# Changing a nanobody against an RHS repeat protein

The target is an RHS repeat protein from a Verrucomicrobiota bacterium, possibly a single domain of it.

Target sequence: MSMHPDGSRTVYNFDPPQHKAVATTTDADGKLRETIRYELDDAGRFSSAEISGPDNRIRLRSRYKYDDAGRILEETQSVPDGTLQHKIVYNYDSSGKQTGYSIFDASGKIVGGKGAAVVRASPSPKPREKTRR

Starting nanobody, numbered sequentially along the chain: EVQLVESGGGLVQAGGSLRLSCAASGSIDDILTIGWYRQAPGKQRVVVASIVMNSYLKYSNSVKGRFTISRDNAKNTVYLQMNSLKPEDTAVYYCWLATFSLRDYWGQGTQVTVSS

Structure prediction before any mutation:
């Protein structure tokens, strides 16, 4: 369980019937904010996710890609019909430490990010920004 | 900040055993998976074994039945018991930890060499 600065909390569970990792976030008042259901790859890393809001409707689907060193390289986010919404690209320093990420929209325009990365173009925001450390 | 430090590597004859240890230090929240990768010379780094959500053990097909992953939560340490070692197991072995917030942490690696 994680507590966040805004008073929201995230609880992580394994859903045995579906063999998925599940993150459930509630706001400070205990109201459901978000549910994420992850598929895991053979190593036990995220391969894909379905992100739902408080109405339990899927709003986004994510796919995750990793580099040859096994580090998270990018996440692509699409609406349920498959249309690309955002792409998140992760950045690392020469020692292999994650230093930040850049968020691009479907047109390749940078629309957000964190850290020291300098990016001129491409792709998408990450819906779990507030839980990232 | 999490730091992972491996130990227990070395030279061993085929058929022998080694036990690798990985000590984790620092604040570790919301662990998704902790485990071991290996990288043979000239090859890509590949998963060996992992513990998902502190409960579910996964093994690559090449090590099933020979390797056992375990964790001592009190010491914050993960182990890889490697039995019936083969020359094909020669690699640098890396301890690895992934979080739900997509942070990954890697150790420096420990060399395992299996002579024929």
């Amino acid at each position: 369980m994680s507590m966040h600065p805004d008073g929201s909390r995230t609880v992580y569970n394994f859903d045995p019937p579906q063999h998925k990792a599940v993150a459930t976030t509630t706001d400070a008042d205990g109201k459901l904010r978000e549910t994420i259901r992850y598929e895991l790859d053979d190593a036990g890393r995220f391969s894909s996710a379905e992100i739902s809001g408080p109405d339990n409707r899927i709003r986004l689907r994510s796919r995750y890609k990793y580099d040859d060193a096994g580090r998270i390289l990018e996440e692509t986010q699409s609406v349920p019909d498959g249309t690309l919404q955002h792409k998140i690209v992760y950045n690392y320093d020469s020692s292999g430490k994650q230093t930040g990420y850049s968020i691009f929209d479907a047109s390749g325009k940078i629309v957000g990010g964190k850290g020291a990365a300098v990016v001129r173009a491409s792709p998408s925001p990450k819906p779990r920004e507030k839980t990232r450390r | 900040e999490v730091q992972l430090v491996e130990s227990g590597g070395g030279l061993v004859q085929a058929g022998g055993s080694l036990r690798l240890s990985c000590a984790a230090s620092g604040s570790i929240d919301d662990i998704l998976t902790i485990g071991w990768y290996r990288q043979a010379p000239g090859k890509q780094r590949v998963v060996v074994a992992s513990i998902v959500m502190n409960s579910y053990l996964k093994y690559s097909n090449s090590v099933k039945g020979r390797f056992t992953i375990s964790r001592d939560n009190a010491k914050n340490t993960v182990y890889l018991q490697m039995n019936s070692l083969k020359p094909e197991d020669t690699a640098v072995y890396y301890c690895w930890l992934a979080t739900f917030s997509l942070r990954d942490y890697w150790g420096q690696g420990t060399q395992v060499t299996v002579s024929s």

All structures and binding outcomes here are computed predictions, not measurements.

## Mutant 1

Problem: What does glutamate in place of Ser55, in the binder's CDR2, do to the starting design?

Solution: Predicted affinity rises, and Glu55 is carried forward. Neither residue steadily touches the target, and the binder's Leu32 loses contact with target Leu40, so the contacts do not explain the gain.

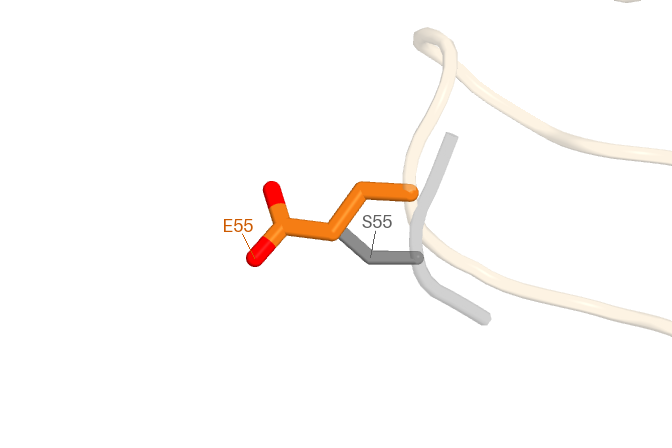
Glutamate (orange) in place of Ser55 (gray), with no target residue (blue in these close-ups) near enough to draw. Dashes in these pictures mark polar contacts in a single prediction; some don't hold up in repeat predictions, and the text doesn't count them.

## Mutant 2

Problem: How does asparagine in place of Lys58, also in CDR2, compare with the best design so far?

Solution: The change is computed to be unfavorable. Lysine rests against Asp42 and Gly44 in a target loop, which the shorter, neutral asparagine only grazes. Reach and charge may both matter.

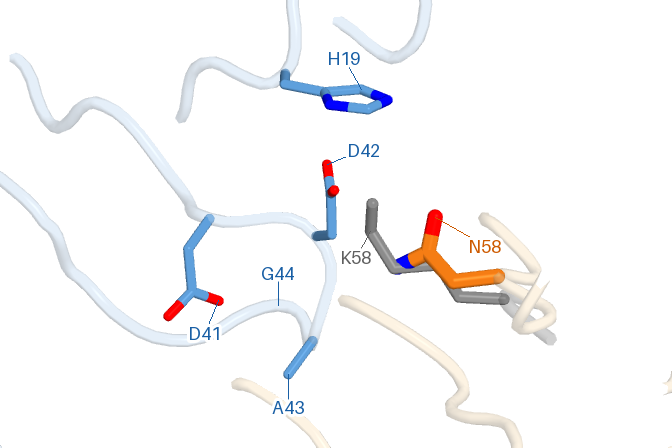
Asparagine in place of Lys58, with target Asp42, Ala43 and Gly44.

## Mutant 3

Problem: What about hydrophobic isoleucine in place of Lys58?

Solution: Predicted affinity falls. Isoleucine keeps the contact with target Asp42 but misses Gly44, and it has no positive charge to complement the acidic loop.

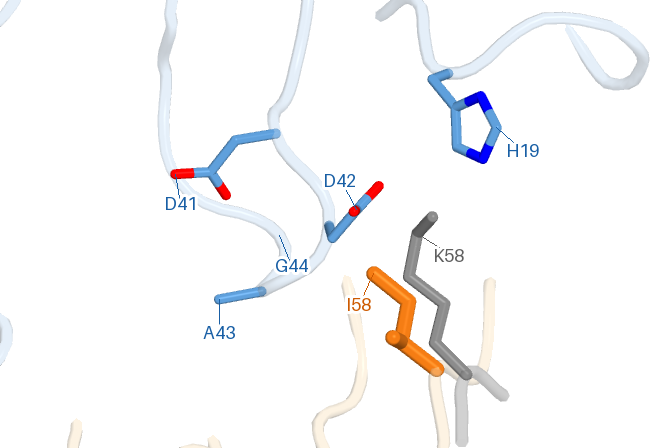
Isoleucine in place of Lys58, with target Asp42 and Gly44.

## Mutant 4

Problem: What follows from phenylalanine in place of Met53 in CDR2?

Solution: This is computed to be unfavorable. Methionine lies across Tyr12, Asn13 and Phe14 on a target strand, while phenylalanine meets only the two aromatics. A rigid ring probably follows this surface less well than a flexible chain.

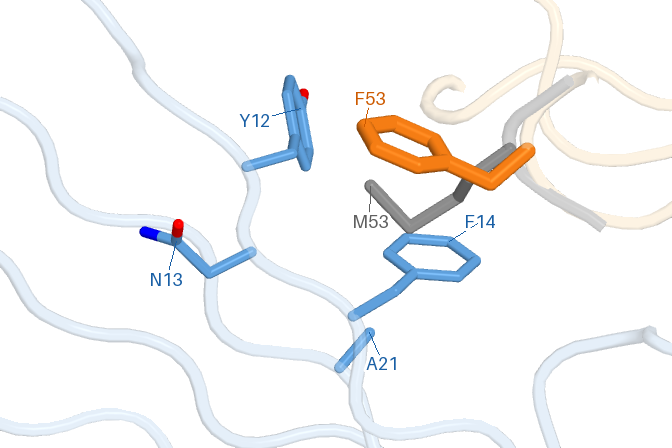
Phenylalanine in place of Met53, with target Tyr12, Asn13 and Phe14.

## Mutant 5

Problem: How does the binder fare with serine in place of Asp30 in CDR1?

Solution: Predicted affinity falls sharply. Aspartate sits against the target's Tyr12, whereas serine merely brushes its Ser2. The binder's Met53 and Phe100 also lose contacts, suggesting that Asp30 helps seat its neighbors.

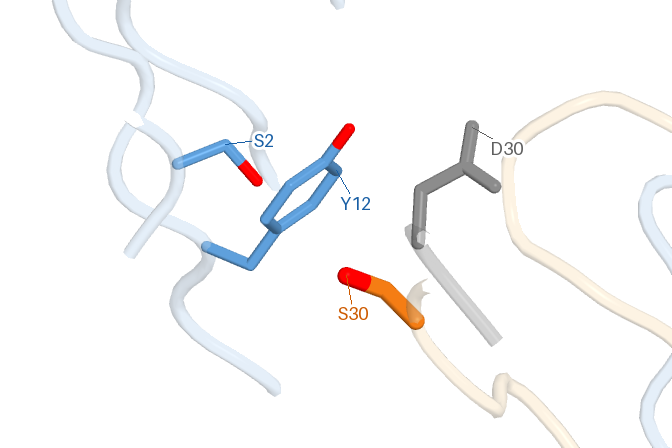
Serine in place of Asp30, with target Ser2 and Tyr12.

## Mutant 6

Problem: What is the effect of phenylalanine in place of Leu102 in CDR3?

Solution: The change is computed to be unfavorable. The ring keeps leucine's contacts with target Phe46, Tyr64 and Gln98, adding Ile72 and Pro127. However, the binder's Asp30 and Met53 both leave target Tyr12, so the extra bulk may shift the binder.

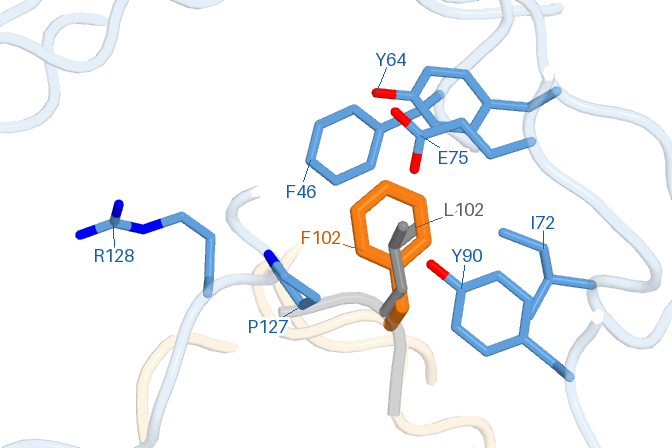
Phenylalanine in place of Leu102, with target Phe46, Tyr64, Ile72 and Pro127.

## Mutant 7

Problem: What happens when the charge is reversed, with glutamate in place of Lys58?

Solution: Predicted affinity falls steeply. Lysine's packing against target Asp42 and Gly44 gives way to glancing contacts with Pro16, His19 and Asp42. Repulsion from the target's Asp41 and Asp42 could explain why this costs more than either neutral replacement.

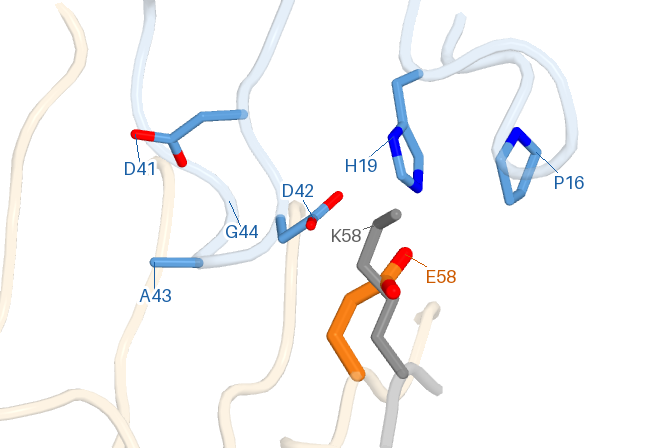
Glutamate in place of Lys58, with target Pro16, His19, Asp41 and Asp42.

## Mutant 8

Problem: How does tyrosine in place of Thr33, in CDR1, affect the design?

Solution: It is computed to be strongly unfavorable. Threonine nestles against target Gly44 and hydrogen-bonds to its backbone. With tyrosine, the complex cannot be placed reliably, so crowding by the large ring is only a plausible explanation.

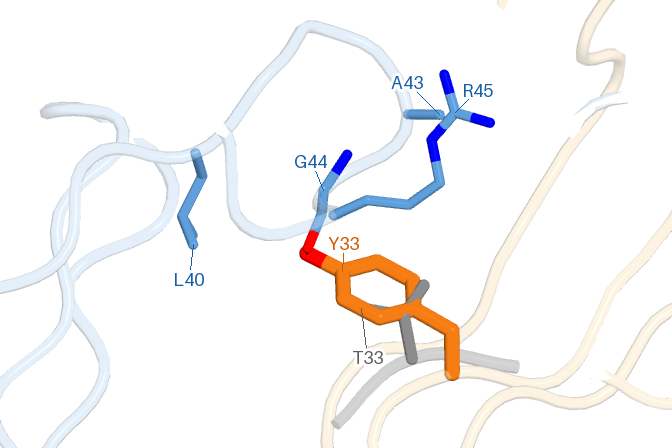
Tyrosine in place of Thr33, with target Ala43, Gly44 and Arg45.

## Mutant 9

Problem: What comes of glycine in place of Asp30?

Solution: There is a large fall in predicted affinity. The contact with target Tyr12 disappears, and glycine makes no lasting contact of its own. Together with the serine mutant, this suggests that aspartate's size or charge is needed.

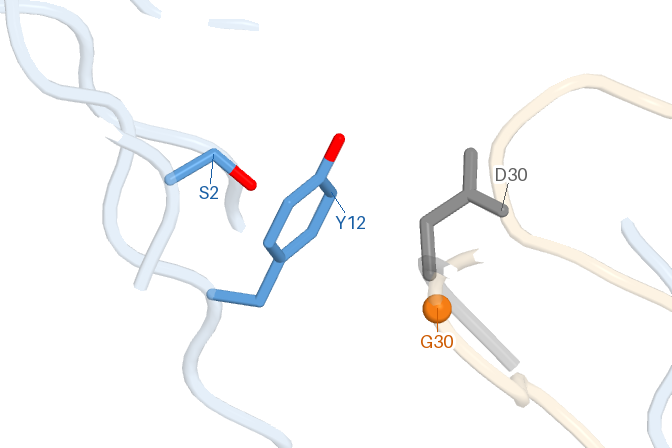
Glycine in place of Asp30, with target Ser2 and Tyr12.

## Mutant 10

Problem: What does isoleucine in place of Phe100 do in CDR3?

Solution: Predicted affinity is about unchanged, and Phe100 stays. Both side chains touch target Tyr12 and Phe46, with isoleucine trading Tyr38 for Phe14. This aromatic patch seems to accept a hydrophobic partner without a ring.

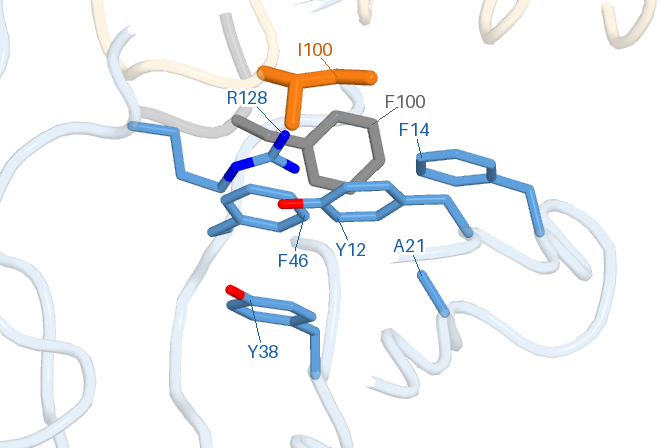
Isoleucine in place of Phe100, with target Tyr12, Phe14, Tyr38 and Phe46.

## Mutant 11

Problem: How does glutamine in place of Met53 compare?

Solution: The change is computed to be highly unfavorable. Of methionine's three target partners, only Phe14 remains. Glutamine is similar in length but polar, so the site appears to need hydrophobic character as well as flexibility.

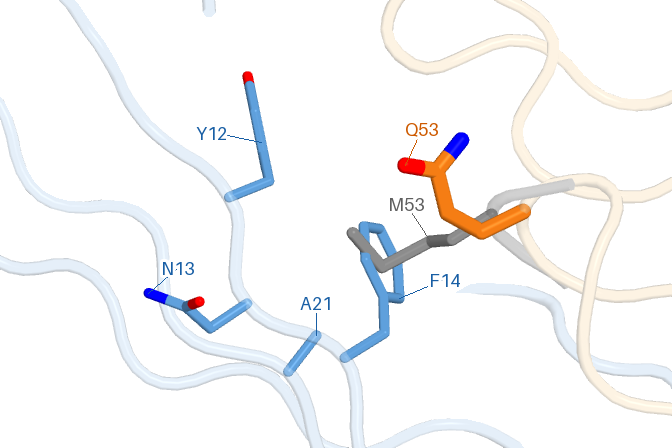
Glutamine in place of Met53, with target Tyr12, Asn13 and Phe14.

## Mutant 12

Problem: What results from arginine in place of Lys58, which preserves the charge?

Solution: Predicted affinity falls. Arginine exchanges lysine's packing for hydrogen bonds to target His19 and the Asp42 backbone. Meanwhile, the binder's Tyr37 and Gln44 lose their bonds to target Arg45 and Asp68. Positive charge alone seems insufficient, perhaps because the broader tip fits differently.

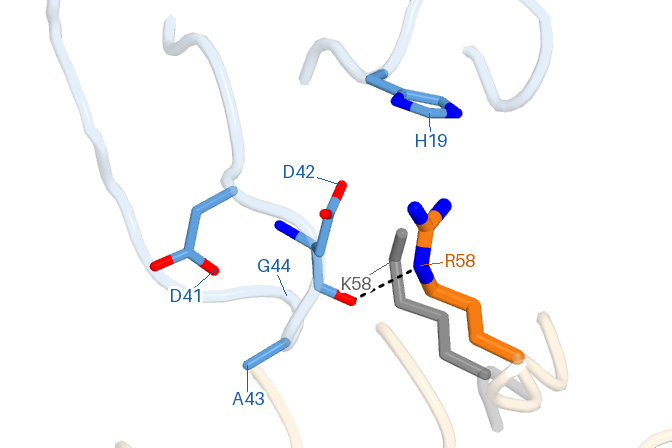
Arginine in place of Lys58, with target His19, Asp42 and Gly44.

## Mutant 13

Problem: What does proline in place of Leu102 do?

Solution: The change is computed to be favorable, and Pro102 joins Glu55 in the best design so far. Proline gives up leucine's contact with target Tyr64 and its backbone hydrogen bond to Gln98, but keeps Phe46 and gains Ile72 and Tyr90. Its compact ring may fit this hydrophobic patch better than leucine or phenylalanine, while stiffening CDR3.

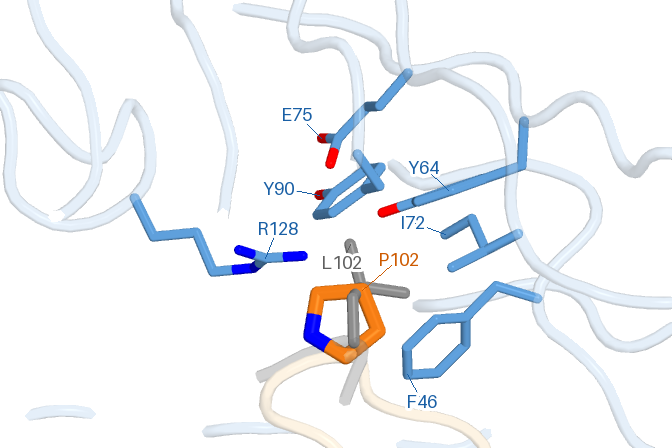
Proline in place of Leu102, with target Phe46, Tyr64, Ile72 and Tyr90.

## Mutant 14

Problem: With Pro102 present, how does isoleucine in place of Ser50 fare in CDR2?

Solution: Predicted affinity falls. Serine hydrogen-bonds to the backbone of target Ala43, which isoleucine can only lean against. The binder's Lys58 gains a salt bridge to target Asp42, but this apparently does not compensate.

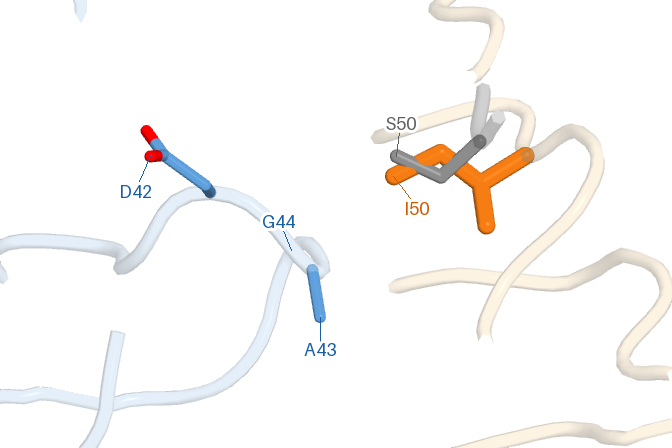
Isoleucine in place of Ser50, with target Asp42, Ala43 and Gly44.

## Mutant 15

Problem: What follows from serine in place of Asp104 in CDR3?

Solution: This mutant is computed to be unfavorable. Aspartate hydrogen-bonds to the backbone of target Ile72, while serine only skims Gln98. Serine is probably too short to make the same bond.

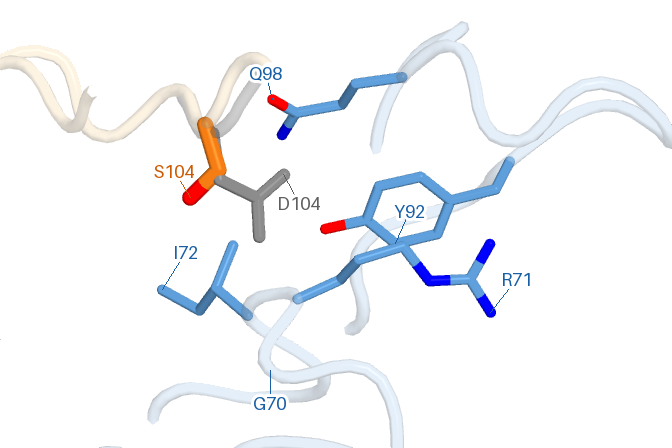
Serine in place of Asp104, with target Ile72 and Gln98.

## Mutant 16

Problem: What is the effect of arginine in place of Ser50?

Solution: Predicted affinity falls a long way. No dependable binding arrangement emerges, so nothing can be said of what replaces serine's bond to target Ala43. Taken with the isoleucine mutant, this suggests a tight space suited to a small polar residue.

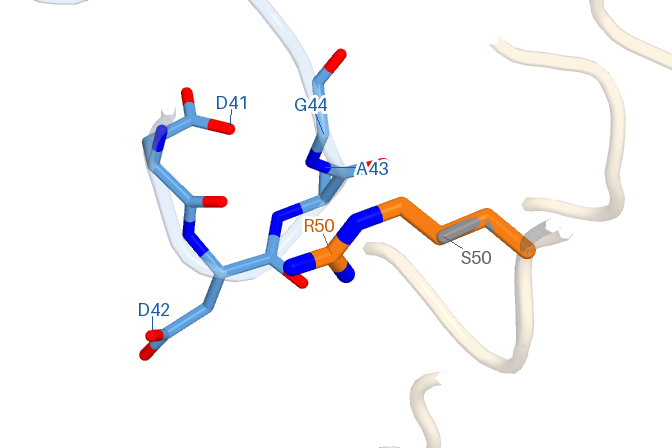
Arginine in place of Ser50, laid onto the earlier design's pose, with target Asp42, Ala43 and Gly44.

## Mutant 17

Problem: How does leucine in place of Ala98, in CDR3, affect the best design so far?

Solution: Predicted affinity rises, and Leu98 is kept. Alanine makes no steady contact, whereas leucine reaches the target's Arg45 and Phe46, probably filling a gap. The binder's Lys58 and Asp104 also gain hydrogen bonds, to target His19 and Tyr92 respectively.

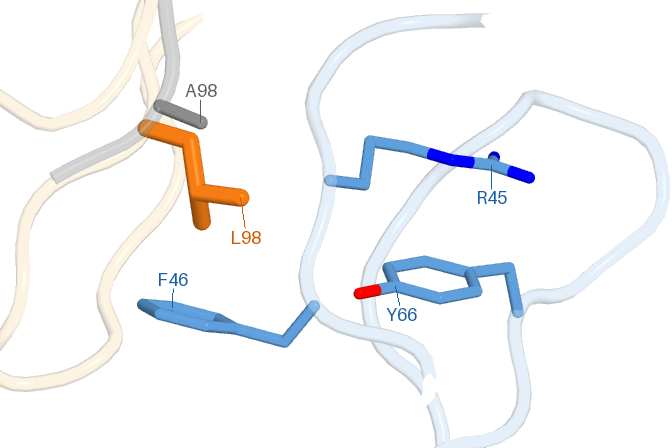
Leucine in place of Ala98, with target Arg45, Phe46 and Tyr66.

## What this target wants

The best design overall combines Glu55, Leu98 and Pro102, and its predicted affinity is far above that of the starting nanobody.

Final sequence: EVQLVESGGGLVQAGGSLRLSCAASGSIDDILTIGWYRQAPGKQRVVVASIVMNEYLKYSNSVKGRFTISRDNAKNTVYLQMNSLKPEDTAVYYCWLLTFSPRDYWGQGTQVTVSS

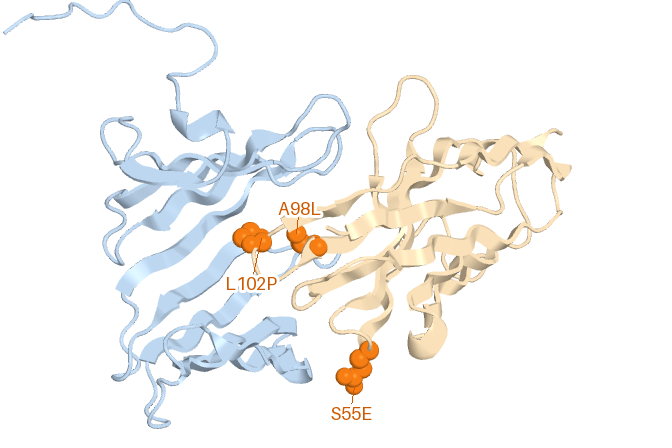
The final complex, with the target pale blue, the binder pale orange and the changed side chains as orange spheres.

The predictions favor hydrophobic side chains against the target's aromatic surface. On the binder, that means flexible methionine at 53 along target Tyr12 to Phe14, and leucine at 98, phenylalanine or isoleucine at 100 and compact proline at 102 around target Phe46.

They also favor specific polar partners. The binder's small Thr33 and Ser50 bond to the backbone of target Gly44 and Ala43, with Lys58 beside the same acidic loop. Its Asp30 meets target Ser2 and Tyr12, and its Asp104 bonds to target Ile72 and Tyr92. Glu55 is favored without an evident contact.

The changes to avoid, on these predictions, are bulk at binder positions 33 and 50, phenylalanine at 53 or 102, glutamine at 53, shortening either of those aspartates, and replacing Lys58, especially with a negative charge.